A nanobody against the Nocardioides CdiI immunity protein

A phenylalanine projected from a helical face of the target, a CdiI immunity protein domain-containing protein from Nocardioides, toward a nanobody binder. The structures were computed, and each sequence change was judged by how a prediction rated the interface, not by experiment.

Target sequence: MTAASEAEWPALWHLMGAYLHQDFDAFGTIDENIDLFVVDSPDLAPALPSEIDRALRALPTEAALEAFVDDLGCQVRAPDNLTYREWLTRIADRVRAATA

Starting nanobody: QVQLVESGGGLVQAGGSLRLSCAASGRTVSILVVGWFRQAPGKEREFVAAISWSGRLTYYADSVKGRFTISRDNAKNTVYLQMNSLKPEDTAVYYCAAKHVERGPGGRFDPYIYWGQGTQVTVSS

Structure prediction before any mutation:
């Protein structure tokens, strides 16, 4: 079982726990809060896509992905039109583009 | 804890300019982002603009792009909103807010939003 920890998932831990909390939409969209993570965390952000790719390989079901994201401290759900797999993939793509 | 004090509001003619200030004090090292919000009578509070605490990222609501500029003074814990080409529909109470994150129990993050008391901006036609 993949358990969430800061030591094993440092970039995801910071993004999900500090930037995607219950009041995230007070300061713009989910995407704008992801962008804030990238500018605040230049040492962590480049590793985020690889962490997401690793999580997607380790967790084959939507239920496992949702539980893992919740365990990272995320207080928002994937958008209604996206699965968690799709949502995490879009986050990885956005961060990859911003750190290329 | 973080305290926020707004200033600079007032009455101005359409087409005019105002600069709002938001002075932050307390545990400011844990601020991630500071934003301006506004609430007109009978309307819900709406996002106006935000700036990361580093000053490297700014973003704006579509309704104010090109007219308003958010900035931060590196030497002070103060964020500014320069409002140009003001319109009567910009009339509102303007609030400064700070998204603040500290470590809580178990190494988990403990986010808060702190709000100022607001400053009135009135734009007459």
């Amino acid at each position: 079982m993949t358990a969430a920890s800061e030591a094993e998932w440092p970039a995801l831990w910071h993004l999900m726990g500090a930037y995607l909390h219950q009041d995230f939409d007070a300061f713009g969209t989910i995407d704008e809060n992801i962008d804030l993570f990238v500018v605040d965390s230049p040492d962590l952000a480049p590793a985020l896509p690889s962490e997401i790719d690793r999580a997607l390989r380790a967790l084959p079901t939507e239920a496992a992905l949702e539980a893992f994201v919740d365990d990272l401290g995320c207080q928002v759900r994937a958008p209604d039109n996206l699965t968690y797999r799709e949502w995490l993939t879009r986050i990885a793509d956005r961060v990859r583009a911003a750190t290329a | 804890q973080v305290q926020l004090v707004e200033s600079g509001g007032g009455l101005v003619q359409a087409g005019g300019s105002l600069r709002l200030s938001c002075a932050a004090s307390g545990r400011t090292v844990s601020i991630l982002v500071v934003g301006w919000f506004r609430q007109a009578p009978g309307k819900e509070r709406e996002f106006v603009a935000a700036i990361s605490w580093s000053g490297r990222l700014t973003y704006y609501a579509d309704s104010v792009k090109g007219r308003f500029t958010i900035s931060r003074d590196n030497a002070k814990n103060t964020v500014y909103l320069q409002m140009n080409s003001l319109k009567p529909e910009d009339t509102a109470v303007y609030y400064c807010a700070a998204k603040h994150v500290e470590r809580g129990p178990g190494g988990r993050f403990d986010p808060y939003i702190y709000w100022g008391q607001g400053t009135q901006v009135t734009v007459s036609s």

Numbering runs sequentially along each chain, not by an antibody scheme. That phenylalanine was the target's Phe27. Every mutation was in the binder, and each mutant was built on and compared with the baseline, the best design so far.

The first mutant, S52G, Y59N, A97S and F109P, was predicted to be very harmful. Binder Phe109 had lain against target Trp13, His14, Gly17 and Ala18, while Tyr59 and Ala97 had touched target Phe27. Removing two aromatic rings may have been costly, but the mutant had no reliable pose to inspect.

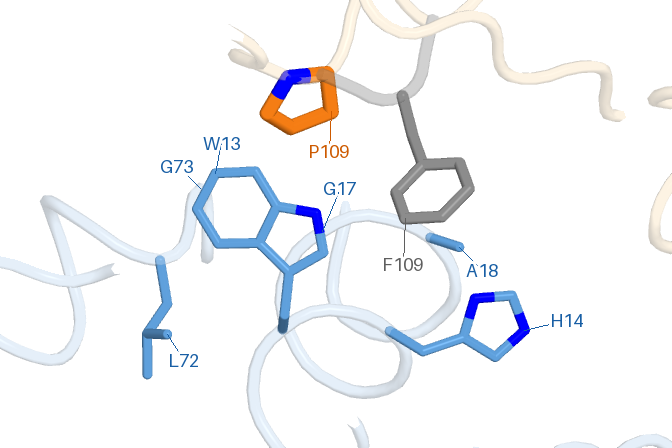
F109P is shown near target Trp13, His14, Gly17 and Ala18, with the old side chain gray, the new one orange and target residues blue. Each close-up shows one of several predicted models, with close polar atoms joined by dashes; a bond that most other predictions lack is treated as absent in the text.

V33M with A98V outperformed the start in silico and became the baseline. In CDR1, Met33 kept valine's contacts with target Phe27 and Leu36, while position 98 still only grazed Phe27. Flexible methionine may have fitted this hydrophobic patch better, though the contacts showed no clear gain.

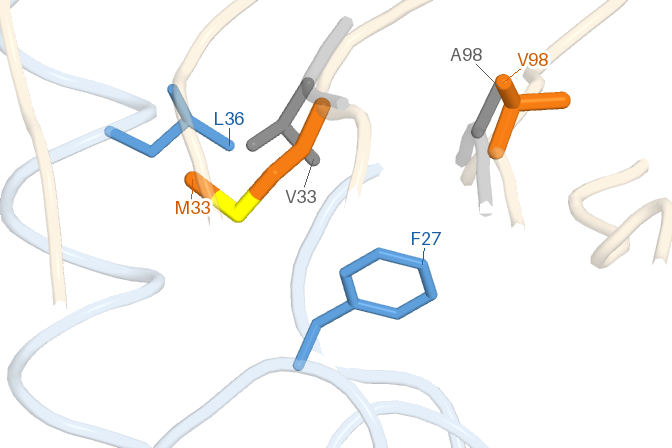
V33M and A98V are shown with target Phe27 and Leu36.

Together, A50L, L57Y, V98Y and P111Q were expected to hurt. Leu50 reached target Phe27, and Gln111 hydrogen-bonded to the backbone of target Gly17. However, Tyr57 lost leucine's contact with target Val39, Tyr98 found no lasting partner, and binder Lys99 and Val101 let go of target Asn33 and Ala18. New contacts apparently did not repay those losses.

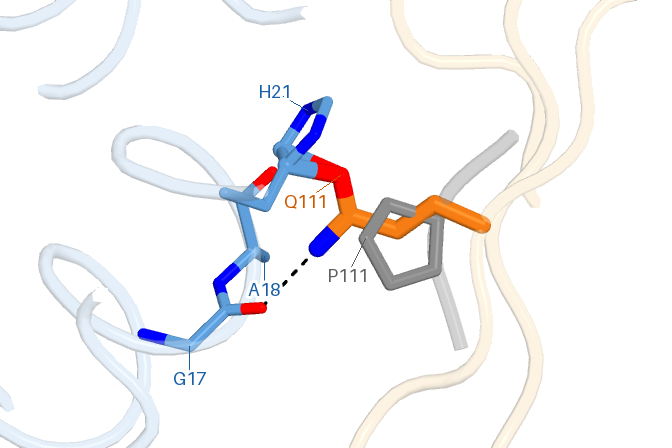
P111Q is shown with target Gly17, Ala18 and His21.

Y59K with K99M was computed to be favorable and was carried forward. Tyr59 had rested against target Glu32, whereas Lys59 formed a salt bridge with it and hydrogen-bonded to the Phe27 backbone. Met99 gave up lysine's hydrogen bond to target Asn33 but stayed against Phe24 and Phe27. Plausibly both changes suited their surroundings, putting a positive charge beside an acid and an uncharged chain among aromatic rings.

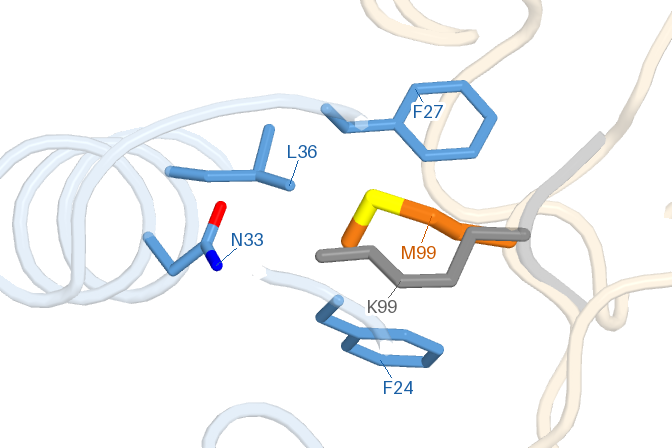
K99M is shown with target Phe24, Phe27, Asn33 and Leu36.

The mutant carrying G35S, L57I, F109L and Y112I underperformed badly in silico. Ser35 pressed on target Phe27, Ile57 preserved leucine's contacts, and Ile112 lost tyrosine's faint ones. Leu109 retained target Trp13 and His14 but not Gly17 or Ala18, suggesting that it covered this helix less well than a flat ring.

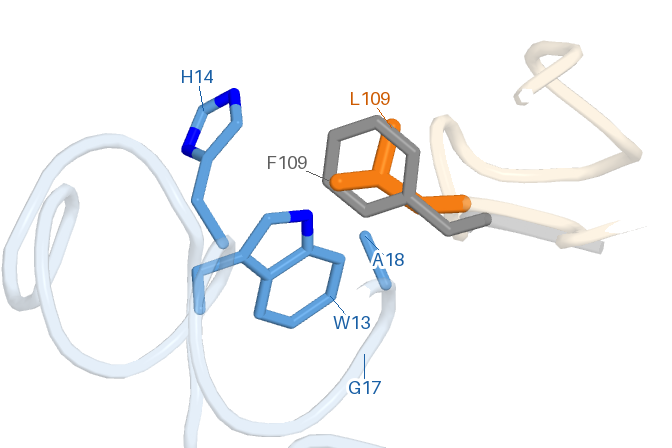
F109L is shown with target Trp13, His14, Gly17 and Ala18.

V29D, L32I, R56Q and Y112K were jointly predicted to be helpful, and this mutant became the baseline. Ile32 kept leucine's contact with target Tyr19 and added Leu36, while binder Val101 gained target Phe24. Gln56 lay against target Val39 as arginine had, and positions 29 and 112 remained peripheral. Fuller hydrophobic packing was a possible explanation, but no mutation was isolated.

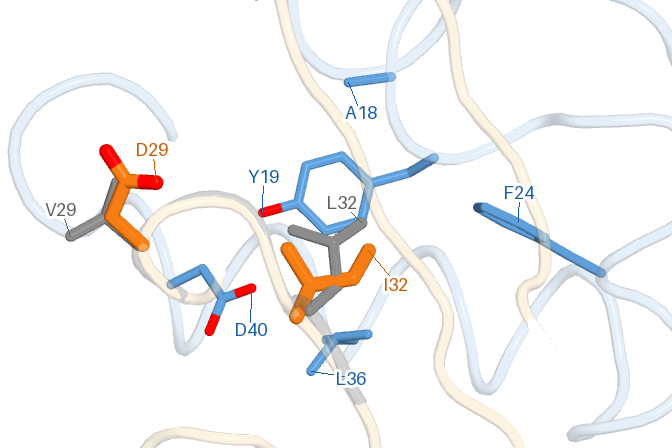
L32I and V29D are shown near target Tyr19, Phe24, Leu36 and Asp40.

The CDR2 pair S52D and L57F was computed to be unfavorable. Asp52 touched target Leu36 more than serine had, but brought a negative charge near target Asp40, probably a repulsive arrangement. Phe57 abandoned leucine's hydrophobic partners, target Leu36 and Val39, for Glu32.

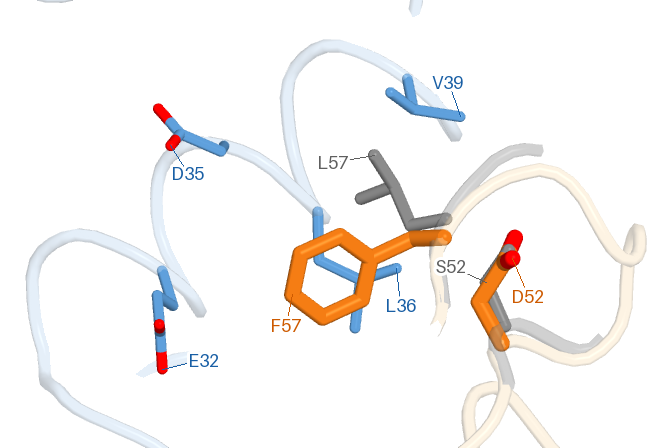
L57F and S52D are shown with target Glu32, Asp35, Leu36 and Val39.

Combining G35S, V98A, V101T and I113P was expected to hurt greatly. Ser35 again met target Phe27, while Ala98 lost even valine's light touch. Thr101 gave up target Phe24 and scarcely reached Ala18, and Pro113 kept target Asp23 but lost both phenylalanines. CDR3 thus seemed to shed much of its hydrophobic grip.

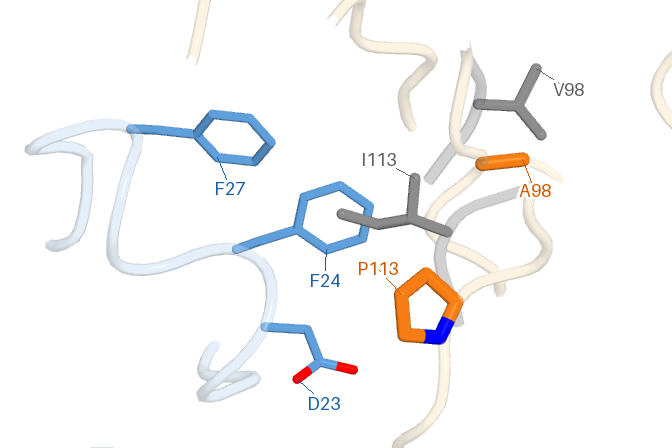
I113P and V98A are shown with target Asp23, Phe24 and Phe27.

With I32V, V34I, L57R and R103D, the nanobody underperformed in silico. The shorter Val32 no longer reached target Leu36, and Arg57 traded that same leucine for Asp35. Asp103 lost arginine's salt bridge to target Glu6, as expected of a charge reversal. Position 34 still only brushed Phe27.

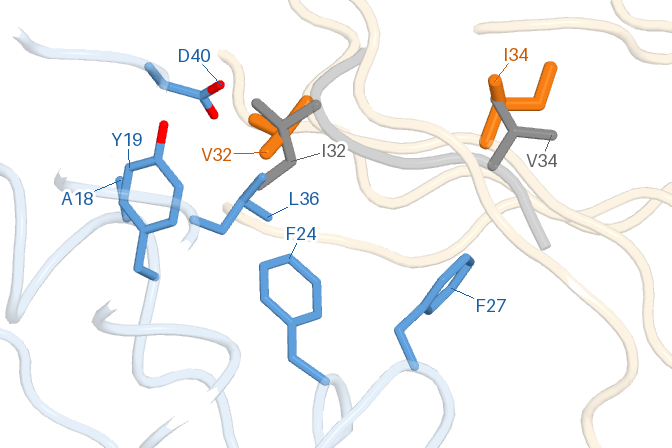
I32V and V34I are shown near target Tyr19, Phe24, Phe27 and Leu36.

L57H with M99Y was predicted to be strongly harmful. His57 kept target Leu36 but lost Val39. Tyr99 held both phenylalanines and added a hydrogen bond to the backbone of target Ala18, yet binder Ile32, Val101 and Pro111 each lost an interaction. The bulky ring may have displaced its neighbors.

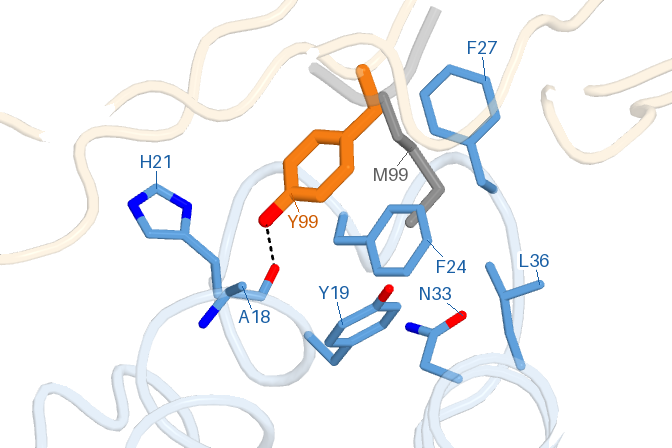
M99Y is shown with target Ala18, Phe24, Phe27 and Asn33.

Q56R, K59Y, V101P and R108G together were computed to be highly unfavorable, and no trustworthy pose emerged. The first two restored starting residues, sacrificing the Lys59 salt bridge. Val101 had touched target Ala18 and Phe24, and Arg108 had lain against target Trp13 while binding Asp71 by a salt bridge and a backbone hydrogen bond. Glycine had no side chain to replace that anchor.

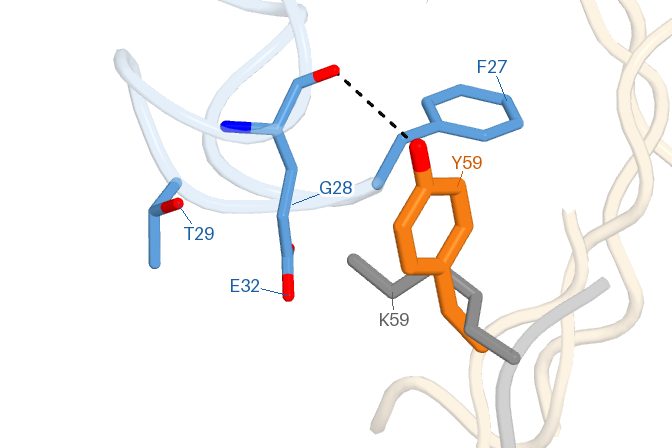
K59Y is shown with target Phe27, Gly28, Thr29 and Glu32.

G35L with A97E underperformed by a wide margin in silico. Leu35 pressed on target Phe27, which glycine had hardly touched, while Glu97 and the binder's framework Phe37 lost contact with that ring. Crowding, a charge beside a nonpolar surface, or both could have been responsible.

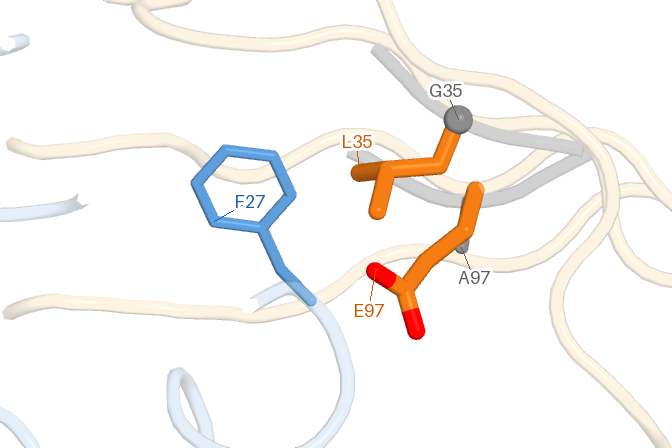
G35L and A97E are shown with target Phe27.

Q56Y with V98M was expected to hurt. Tyr56 lay against target Val39 just as glutamine had, and Met98, like valine, only skimmed Phe27. The contacts did not explain the decline.

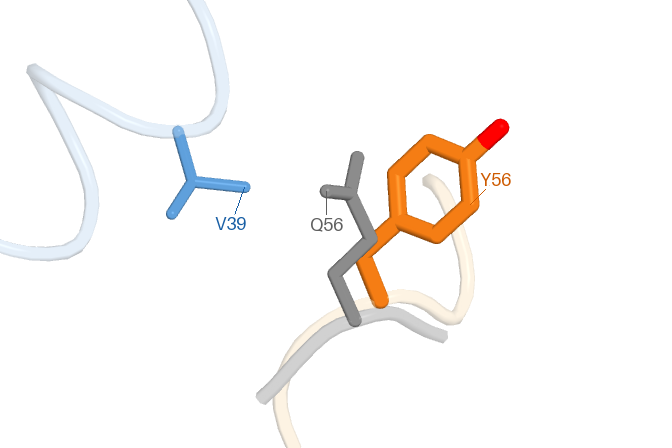
Q56Y is shown with target Val39.

The pairing of G35Y and F109E was predicted to be severely harmful. Tyr35 and binder Trp115 gained contact with target Phe27, but binder Met33 and Lys59 lost their hold on it. Glu109 hydrogen-bonded to target His14 and kept Ala18, while losing phenylalanine's packing against Trp13, His14 and Gly17. A carboxylate was probably a poor substitute for that broad nonpolar surface.

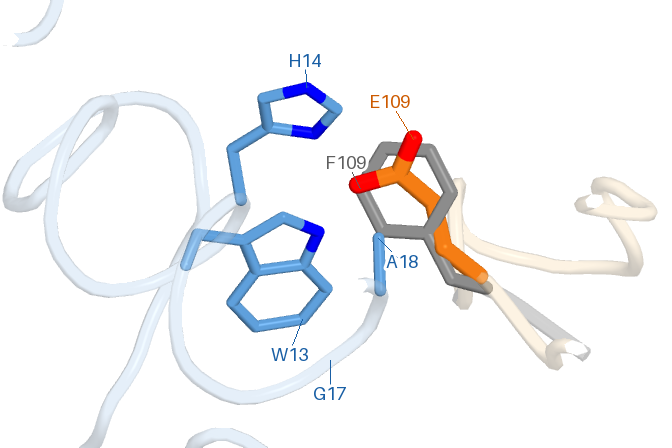
F109E is shown with target Trp13, His14, Gly17 and Ala18.

G35I with V98I was computed to be very unfavorable. Ile98 lost valine's marginal contact. Ile35 met target Phe27, but binder Met33 lost that ring and binder Phe37 lost target Ala26. As with serine, leucine and tyrosine, a side chain here may have occupied room that glycine left for Phe27.

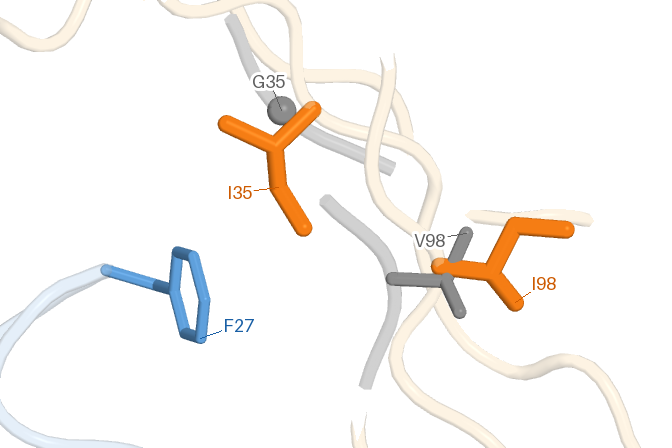
G35I and V98I are shown with target Phe27.

M33V with M99E underperformed in silico. Val33 still touched target Phe27 and Leu36, and Glu99 still touched Phe24 and Phe27. With those partners unchanged, the cost may have come from placing a charge against aromatic rings, or from giving up the longer Met33.

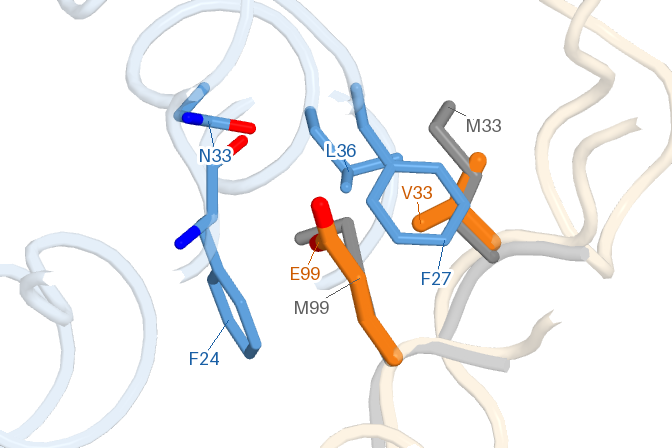
M99E and M33V are shown with target Phe24, Phe27, Asn33 and Leu36.

M99P with R103K was expected to hurt substantially. Pro99 retained both phenylalanines and Lys103 preserved the salt bridge to target Glu6, but binder Lys59 and Pro111 lost their hydrogen bonds to target Phe27 and His21. Proline may have distorted CDR3 near its base.

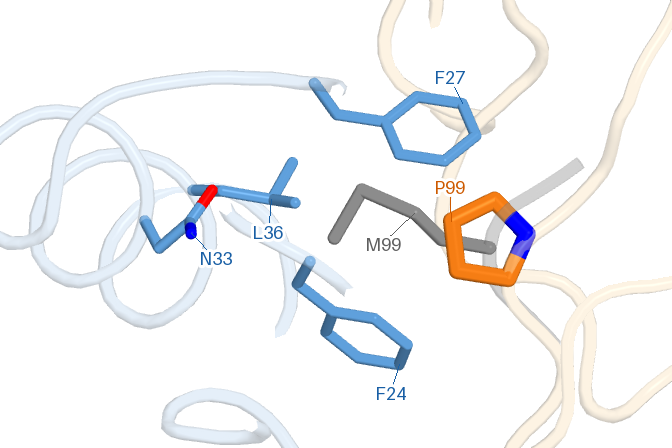
M99P is shown with target Phe24, Phe27, Asn33 and Leu36.

The best design overall carried V29D, L32I, V33M, R56Q, Y59K, A98V, K99M and Y112K. It far outperformed the start in silico, with a confidently predicted interface.

Final nanobody: QVQLVESGGGLVQAGGSLRLSCAASGRTDSIIMVGWFRQAPGKEREFVAAISWSGQLTKYADSVKGRFTISRDNAKNTVYLQMNSLKPEDTAVYYCAVMHVERGPGGRFDPKIYWGQGTQVTVSS

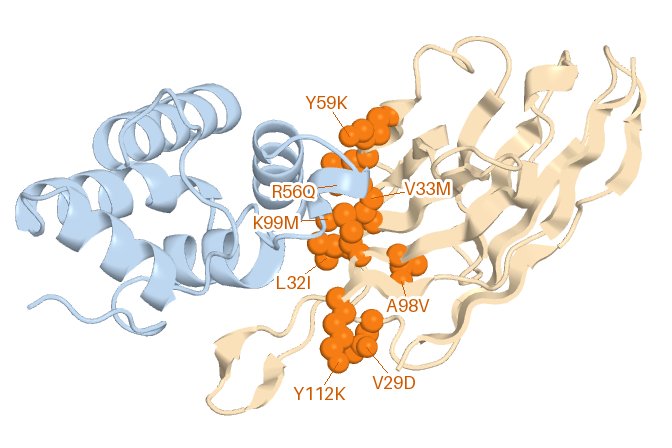
The final complex is shown with the target pale blue, the binder pale orange and side chains that differ from the start as orange spheres.

Because mutations always came in groups, preferences at single positions remained inferences. Above all, the predictions favored a roomy, nonpolar enclosure for target Phe27, made from binder Met33, Phe37, Phe47, Ala97, Met99 and Ile113, with glycine left at 35. Hydrophobic residues extended that patch: binder Ile32 on target Tyr19 and Leu36, Leu57 on Leu36 and Val39, Val101 on Ala18 and Phe24, and Pro111 on His21 and Phe24. Binder Phe109 supplied a flat ring for the helix around target Trp13.

At the rim, the predictions favored positive side chains facing acids: binder Lys59 with target Glu32, Arg103 with Glu6, and Arg108 with Asp71. They disfavored mutants with any side chain at binder position 35, a replacement for Leu57 or Phe109, an acid at 52, 97, 99 or 103, or a new proline in CDR3.